Student: What surface does this nanobody cover on its target, a bacterial MucR family transcriptional regulator?
Target: MSESSQEDKNREELLGLTSEIVAAHVSNNTVAVGDLPDLIERVYRTLASVGSEQESRSDRPVPAVPAKQSVTPDYIICLEDGKKLKMLKRHLKTAYNLTPEEYRERWGLPPDYPMVSPNYAKQRSKLAKEIGLGTRSRRGGE
Starting binder: QVQLVESGGGLVQAGGSLRLSCAASGSVDDDDIWGWYRQAPGKQRELVAAIFDDGSTKYADSVKGRFTLSRDNAKNTVYLQMNSLKPEDTAVYYCNVFVNEDYWGQGTQVTVSS

Tutor: Mainly a helical stretch bearing Tyr120, Gln123, Arg124, Leu127 and Ile131, plus a patch around Lys86, Met87 and Arg90. All structures and outcomes here are computed, not measured. Numbering is sequential along each chain, without an antibody scheme. Mutations are in the binder, and each mutant is compared with the template, the best design so far.

Student: CDR2's Phe52 rests on target Arg124 and Leu127, while CDR3's Asn100 grazes Asp74 and Lys86. What's the likely effect of Phe52Tyr with Asn100Met?

Tutor: Likely a loss in binding. No reliable pose emerges, so the cause is unclear.

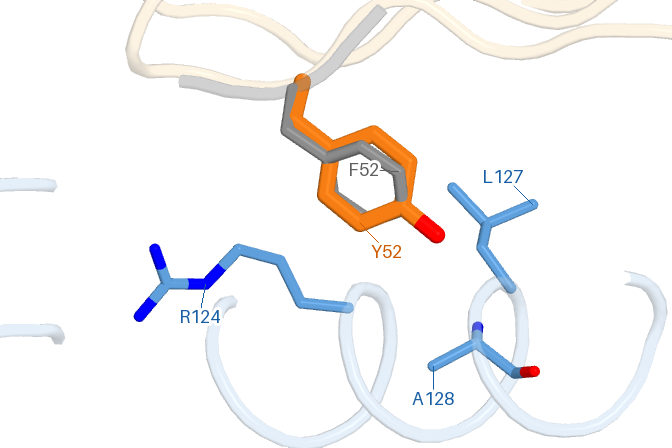
Phe52Tyr near target Arg124, Leu127 and Ala128, with the old side chain gray, the new orange and target residues blue. In every panel, a dashed line is a polar contact in that particular model; a bond that most other predictions lack is treated as absent in the text.

Student: CDR2's Asp53 contacts target Met87 and salt-bridges Arg124; CDR3's Val99 brushes Lys86. Rate Asp53Tyr with Val99Asp: helps, hurts, or neutral?

Tutor: Hurts predicted binding, leaving the placement uncertain. Tyrosine's rigid ring may fit poorly, but either mutation could be responsible.

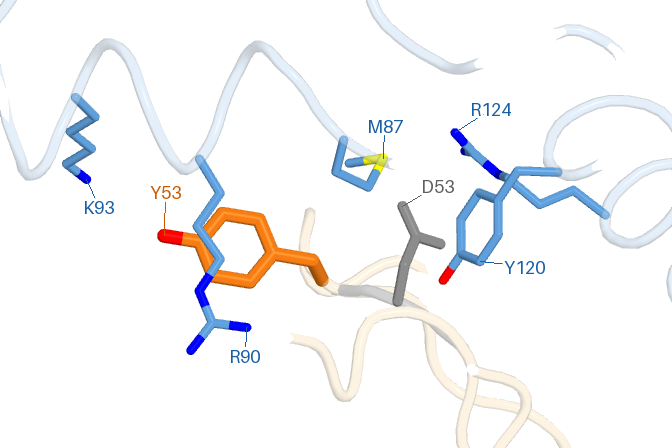
Asp53Tyr near target Met87, Arg90, Tyr120 and Arg124.

Student: CDR1's Ile33 lies against target Tyr120, Gln123, Arg124 and Leu127, which it partly shares with Phe52. Would you expect Ile33Asn with Phe52Asp to loosen the hold?

Tutor: Yes, it's predicted to loosen, with no dependable pose. Polar groups probably suit this largely hydrophobic packing badly.

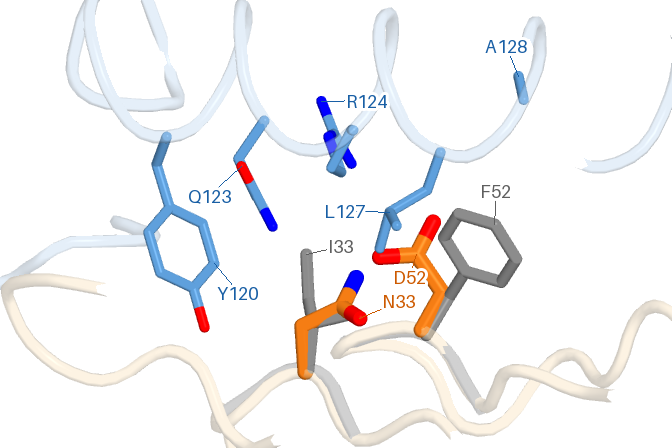
Ile33Asn and Phe52Asp near target Tyr120, Arg124 and Leu127.

Student: CDR2's Tyr59 skims target Ile131 and Thr135. CDR3's Phe98 leans on Tyr120 and Gln123, with a backbone hydrogen bond to Tyr120. With Tyr59His and Phe98Ile, would binding get stronger?

Tutor: No, it's expected to weaken, and the pose is unresolved. Isoleucine may lack the broad face that phenylalanine offers Tyr120.

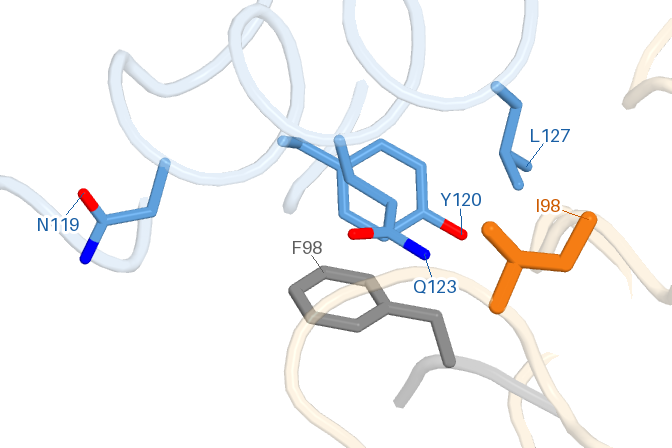
Phe98Ile near target Tyr120 and Gln123.

Student: Does Phe98Leu with Val99Met, changing that same ring and its neighbour by target Lys86, make the association less stable?

Tutor: Yes, modelled stability falls, without a convincing pose. Both mutants lacking that ring fare worse, suggesting it matters, though each carries another mutation.

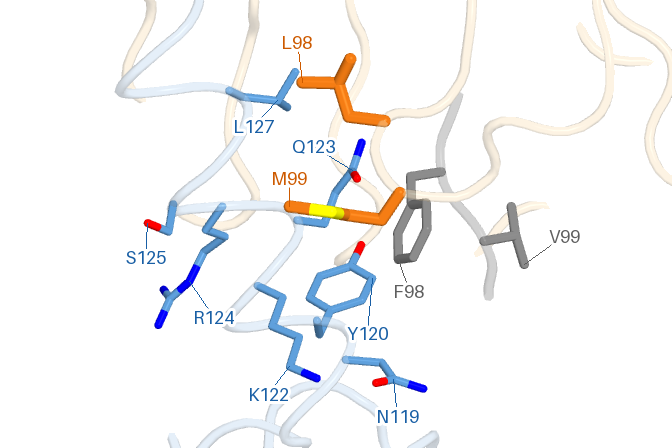
Phe98Leu and Val99Met near target Tyr120, Gln123 and Leu127.

Student: What's the likely effect of Asp53Tyr, at the bridge to target Arg124, with Tyr59Ile, beside Ile131 and Thr135?

Tutor: Likely a loss in binding. No trustworthy contacts are available to explain it.

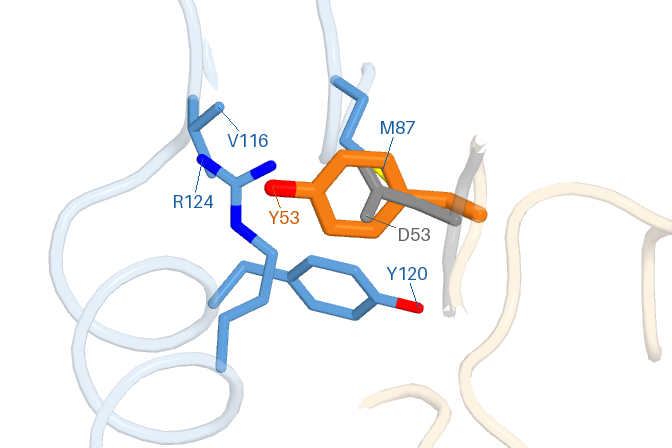
Asp53Tyr near target Met87, Val116, Tyr120 and Arg124.

Student: CDR2's Thr57 has no lasting contact, and Phe98 meets target Tyr120 and Gln123. How would you rate Thr57Ile with Phe98Tyr?

Tutor: It helps predicted binding, and becomes the template. Tyr98 keeps the packing, though not the backbone hydrogen bond, and Ile57 stays clear of the target. Binder Asp31 shifts from Met87 to Lys86, Asp54 reaches Met87, and Asp53 retains only its salt bridge. Keeping the ring probably preserves the fit, but the contacts don't explain the gain.

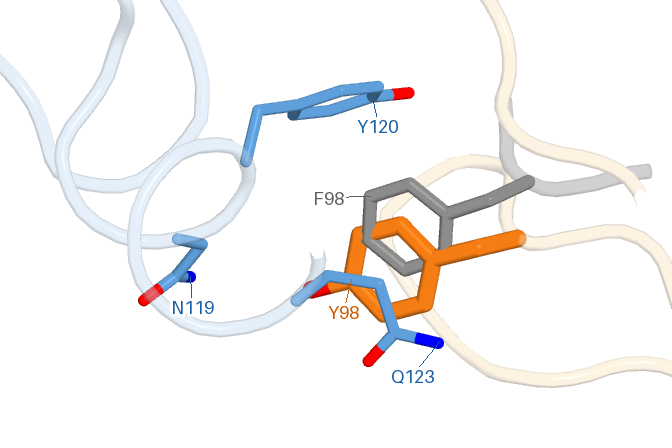
Phe98Tyr near target Asn119, Tyr120 and Gln123.

Student: Asp53 still pairs with target Arg124, and Tyr59 grazes Ile131. Would you expect Asp53Tyr with Tyr59Phe to loosen the hold?

Tutor: Yes, the predicted hold loosens greatly, and no credible pose remains. Tyr53 fares badly alongside every companion mutation, making it the likelier cause.

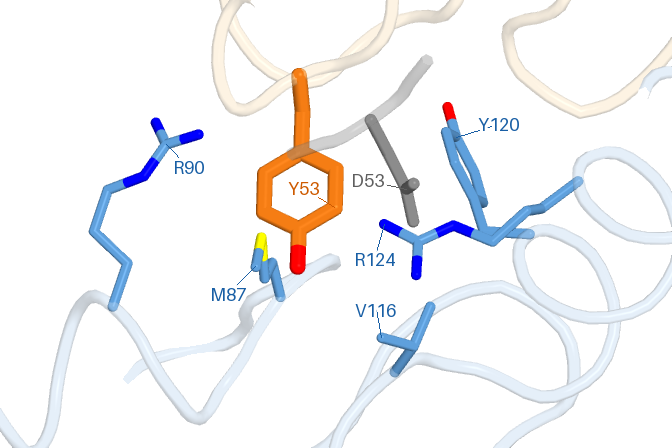
Asp53Tyr near target Met87, Arg90, Tyr120 and Arg124.

Student: CDR1's Asp30 salt-bridges target Arg90, as Asp53 does Arg124. If the binder carried Asp30Glu and Asp53Met, would binding get stronger?

Tutor: Yes, it's predicted to strengthen, and both join the template. The longer Glu30 keeps its bridge and also lies along Arg90. Met53 contacts Met87, Val116, Tyr120 and Arg124, and its backbone hydrogen-bonds to Arg90. The Arg124 bridge thus looks dispensable. Flexible methionine may settle where tyrosine cannot, although Glu30 could share the credit.

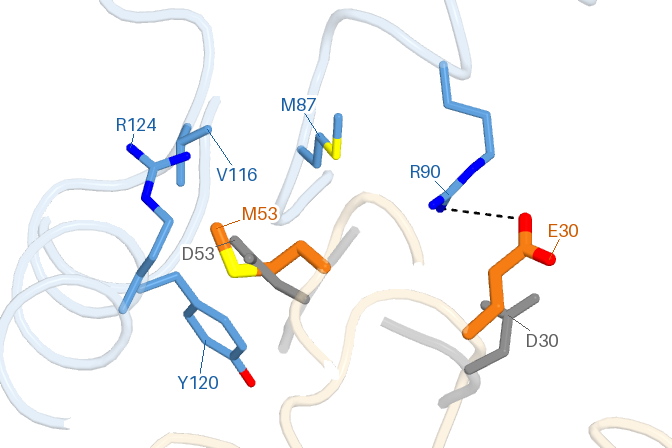
Asp30Glu and Asp53Met near target Met87, Arg90, Val116, Tyr120 and Arg124.

Student: Asn100 now touches target Asp74 and makes a backbone hydrogen bond to Tyr120. CDR3's Asp102 hydrogen-bonds to Gln123 and salt-bridges Lys126. Do Asn100Asp and Asp102Leu destabilize the association?

Tutor: Yes, computed stability drops sharply, with no settled pose. Asp100 may repel Asp74, and leucine's side chain cannot hydrogen-bond to Gln123.

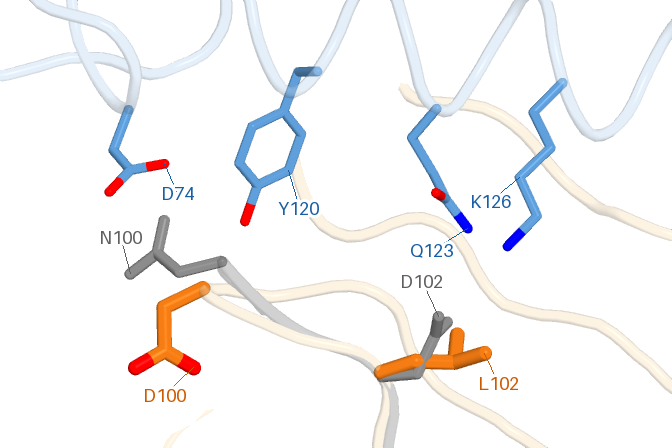
Asn100Asp and Asp102Leu near target Asp74, Tyr120, Gln123 and Lys126.

Student: In this template, Ile33 touches just Tyr120 and Gln123 of the target, while Asp102 holds Gln123 and Lys126. What's the likely effect of Ile33Met with Asp102Asn?

Tutor: Likely a gain in binding, and both are carried forward. Met33 also reaches Arg124 and Leu127. Asn102 gives up the salt bridge but keeps the Gln123 hydrogen bond. Elsewhere, binder Phe52 gains Ala128, Met53 trades Arg124 for Lys86, and Asp54 leaves Met87. Broader packing plausibly outweighs the lost charge pair, though neither mutation appears alone.

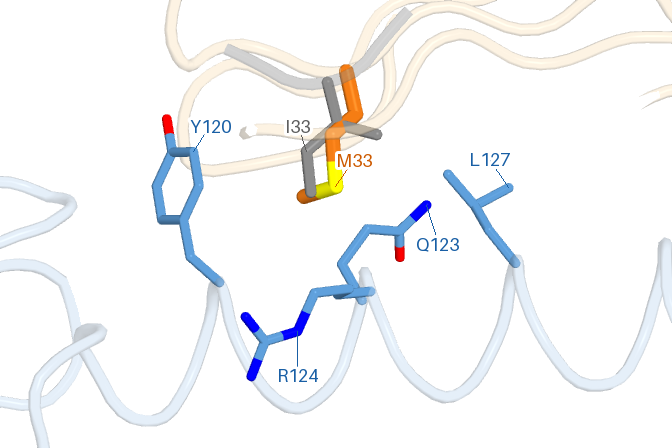
Ile33Met near target Tyr120, Gln123, Arg124 and Leu127.

Student: Val99 brushes target Lys86 and Tyr120, and Asn100 meets Asp74 and Tyr120. Does Val99Ile with Asn100Met help, hurt, or do neither?

Tutor: It hurts predicted binding badly, and the binder sits differently. Ile99 touches Met87 and Arg90. Met100 contacts Lys86, Met87 and Tyr120, keeping the backbone bond. The added bulk may favor a poorer arrangement despite these new contacts.

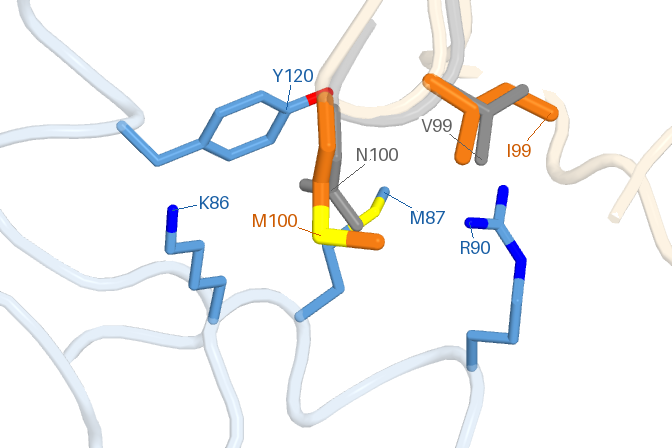
Val99Ile and Asn100Met near target Lys86, Met87, Arg90 and Tyr120.

Student: CDR1's Asp31 contacts target Lys86 and Met87 and salt-bridges Arg90; Phe52 covers Arg124, Leu127 and Ala128. Would you expect Asp31Ile with Phe52Leu to loosen the hold?

Tutor: Yes, considerably, in a prediction that yields no firm pose. Removing an acid from the basic patch and a ring from the helix could each contribute.

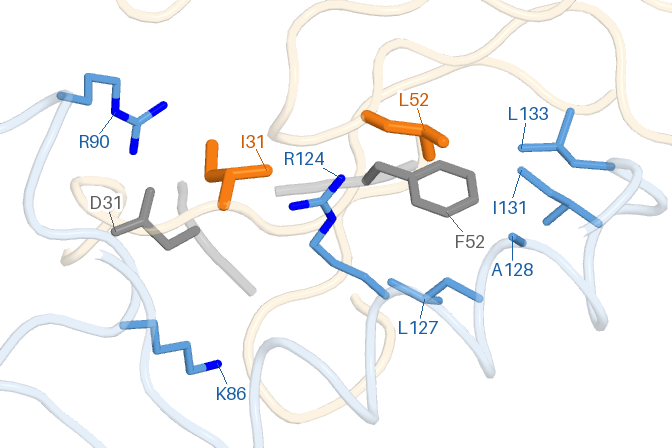
Asp31Ile and Phe52Leu near target Lys86, Arg90, Arg124 and Leu127.

Student: Glu30 pairs with target Arg90, and Phe52 has that same helical footing. Would Glu30Pro with Phe52Ile strengthen binding?

Tutor: No, it's expected to weaken. Pro30 makes no lasting contact, and Ile52 reaches only Arg124. Binder Asn100 gains a hydrogen bond to Tyr120, but Asp31 loses Lys86, Met53 its Arg90 bond, and framework Asp61 its Thr135 contact. Both the lost charge and the reduced coverage probably matter.

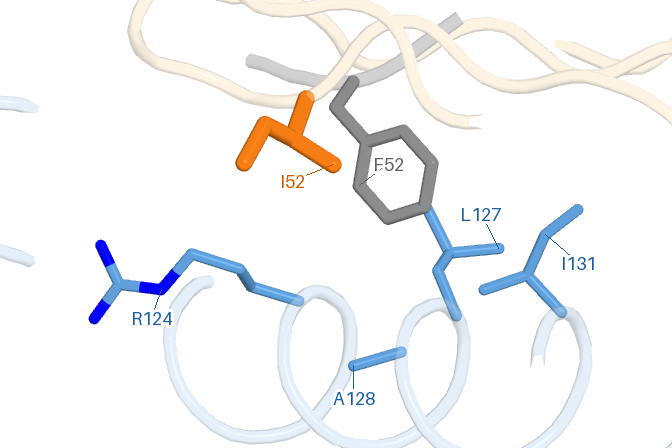
Phe52Ile near target Arg124, Leu127, Ala128 and Ile131.

Student: CDR1's Asp32 salt-bridges target Lys86 and hydrogen-bonds to Tyr120; Tyr98 rests on Tyr120 and Gln123. Do Asp32Ala and Tyr98Trp make the association less stable?

Tutor: Yes, far less stable in the model. Ala32 loses both interactions. Trp98 adds Asn119 and binder Asp54 regains Met87, but Asn100's backbone bond to Tyr120 and Asn102's bond to Gln123 disappear. Asp32 may be an anchor, or the larger ring may disturb CDR3.

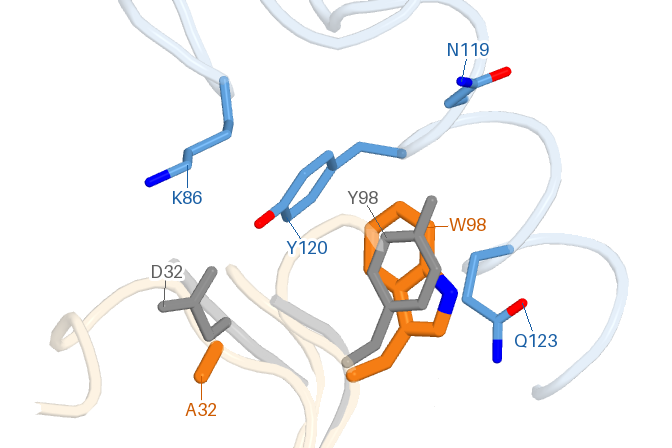
Asp32Ala and Tyr98Trp near target Lys86, Asn119, Tyr120 and Gln123.

Student: Which design comes out best?

Tutor: The template carrying Asp30Glu, Ile33Met, Asp53Met, Thr57Ile, Phe98Tyr and Asp102Asn. Its predicted binding is far better than the starting design's, with moderate confidence in the interface.
Final binder: QVQLVESGGGLVQAGGSLRLSCAASGSVDEDDMWGWYRQAPGKQRELVAAIFMDGSIKYADSVKGRFTLSRDNAKNTVYLQMNSLKPEDTAVYYCNVYVNENYWGQGTQVTVSS

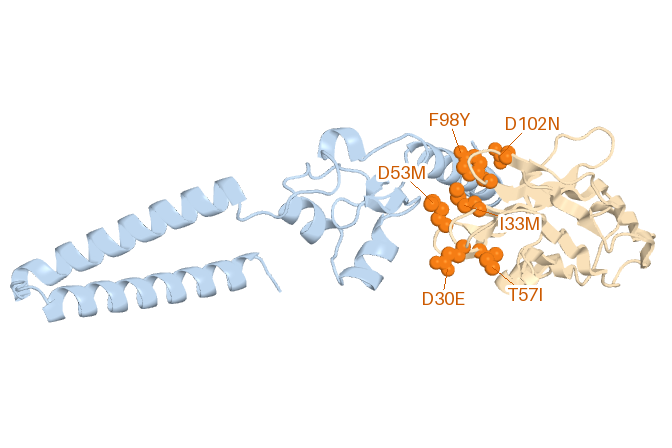
The final complex, with the target pale blue, the binder pale orange and the changed side chains as orange spheres.

Student: So what does this target want?

Tutor: The predictions favor acidic binder residues at 29 through 32, facing target Lys86 and Arg90. They favor flexible, hydrophobic methionines at 33 and 53, flanking Tyr120, with Phe52 over Arg124 and Leu127. In CDR3, they favor a single aromatic ring at 98 against Tyr120 and Gln123, a neutral amide at 100 near Asp74, and a hydrogen-bonding side chain at 102 for Gln123. Framework Tyr37 and Leu47, never varied, cover target Glu130 and its surroundings.

Mutations always come in pairs here, so individual blame is tentative. Still, the predictions argue against removing CDR1's acids, replacing Phe52, putting tyrosine at 53, using aliphatic residues or tryptophan at 98, and adding bulk or negative charge at 99 and 100.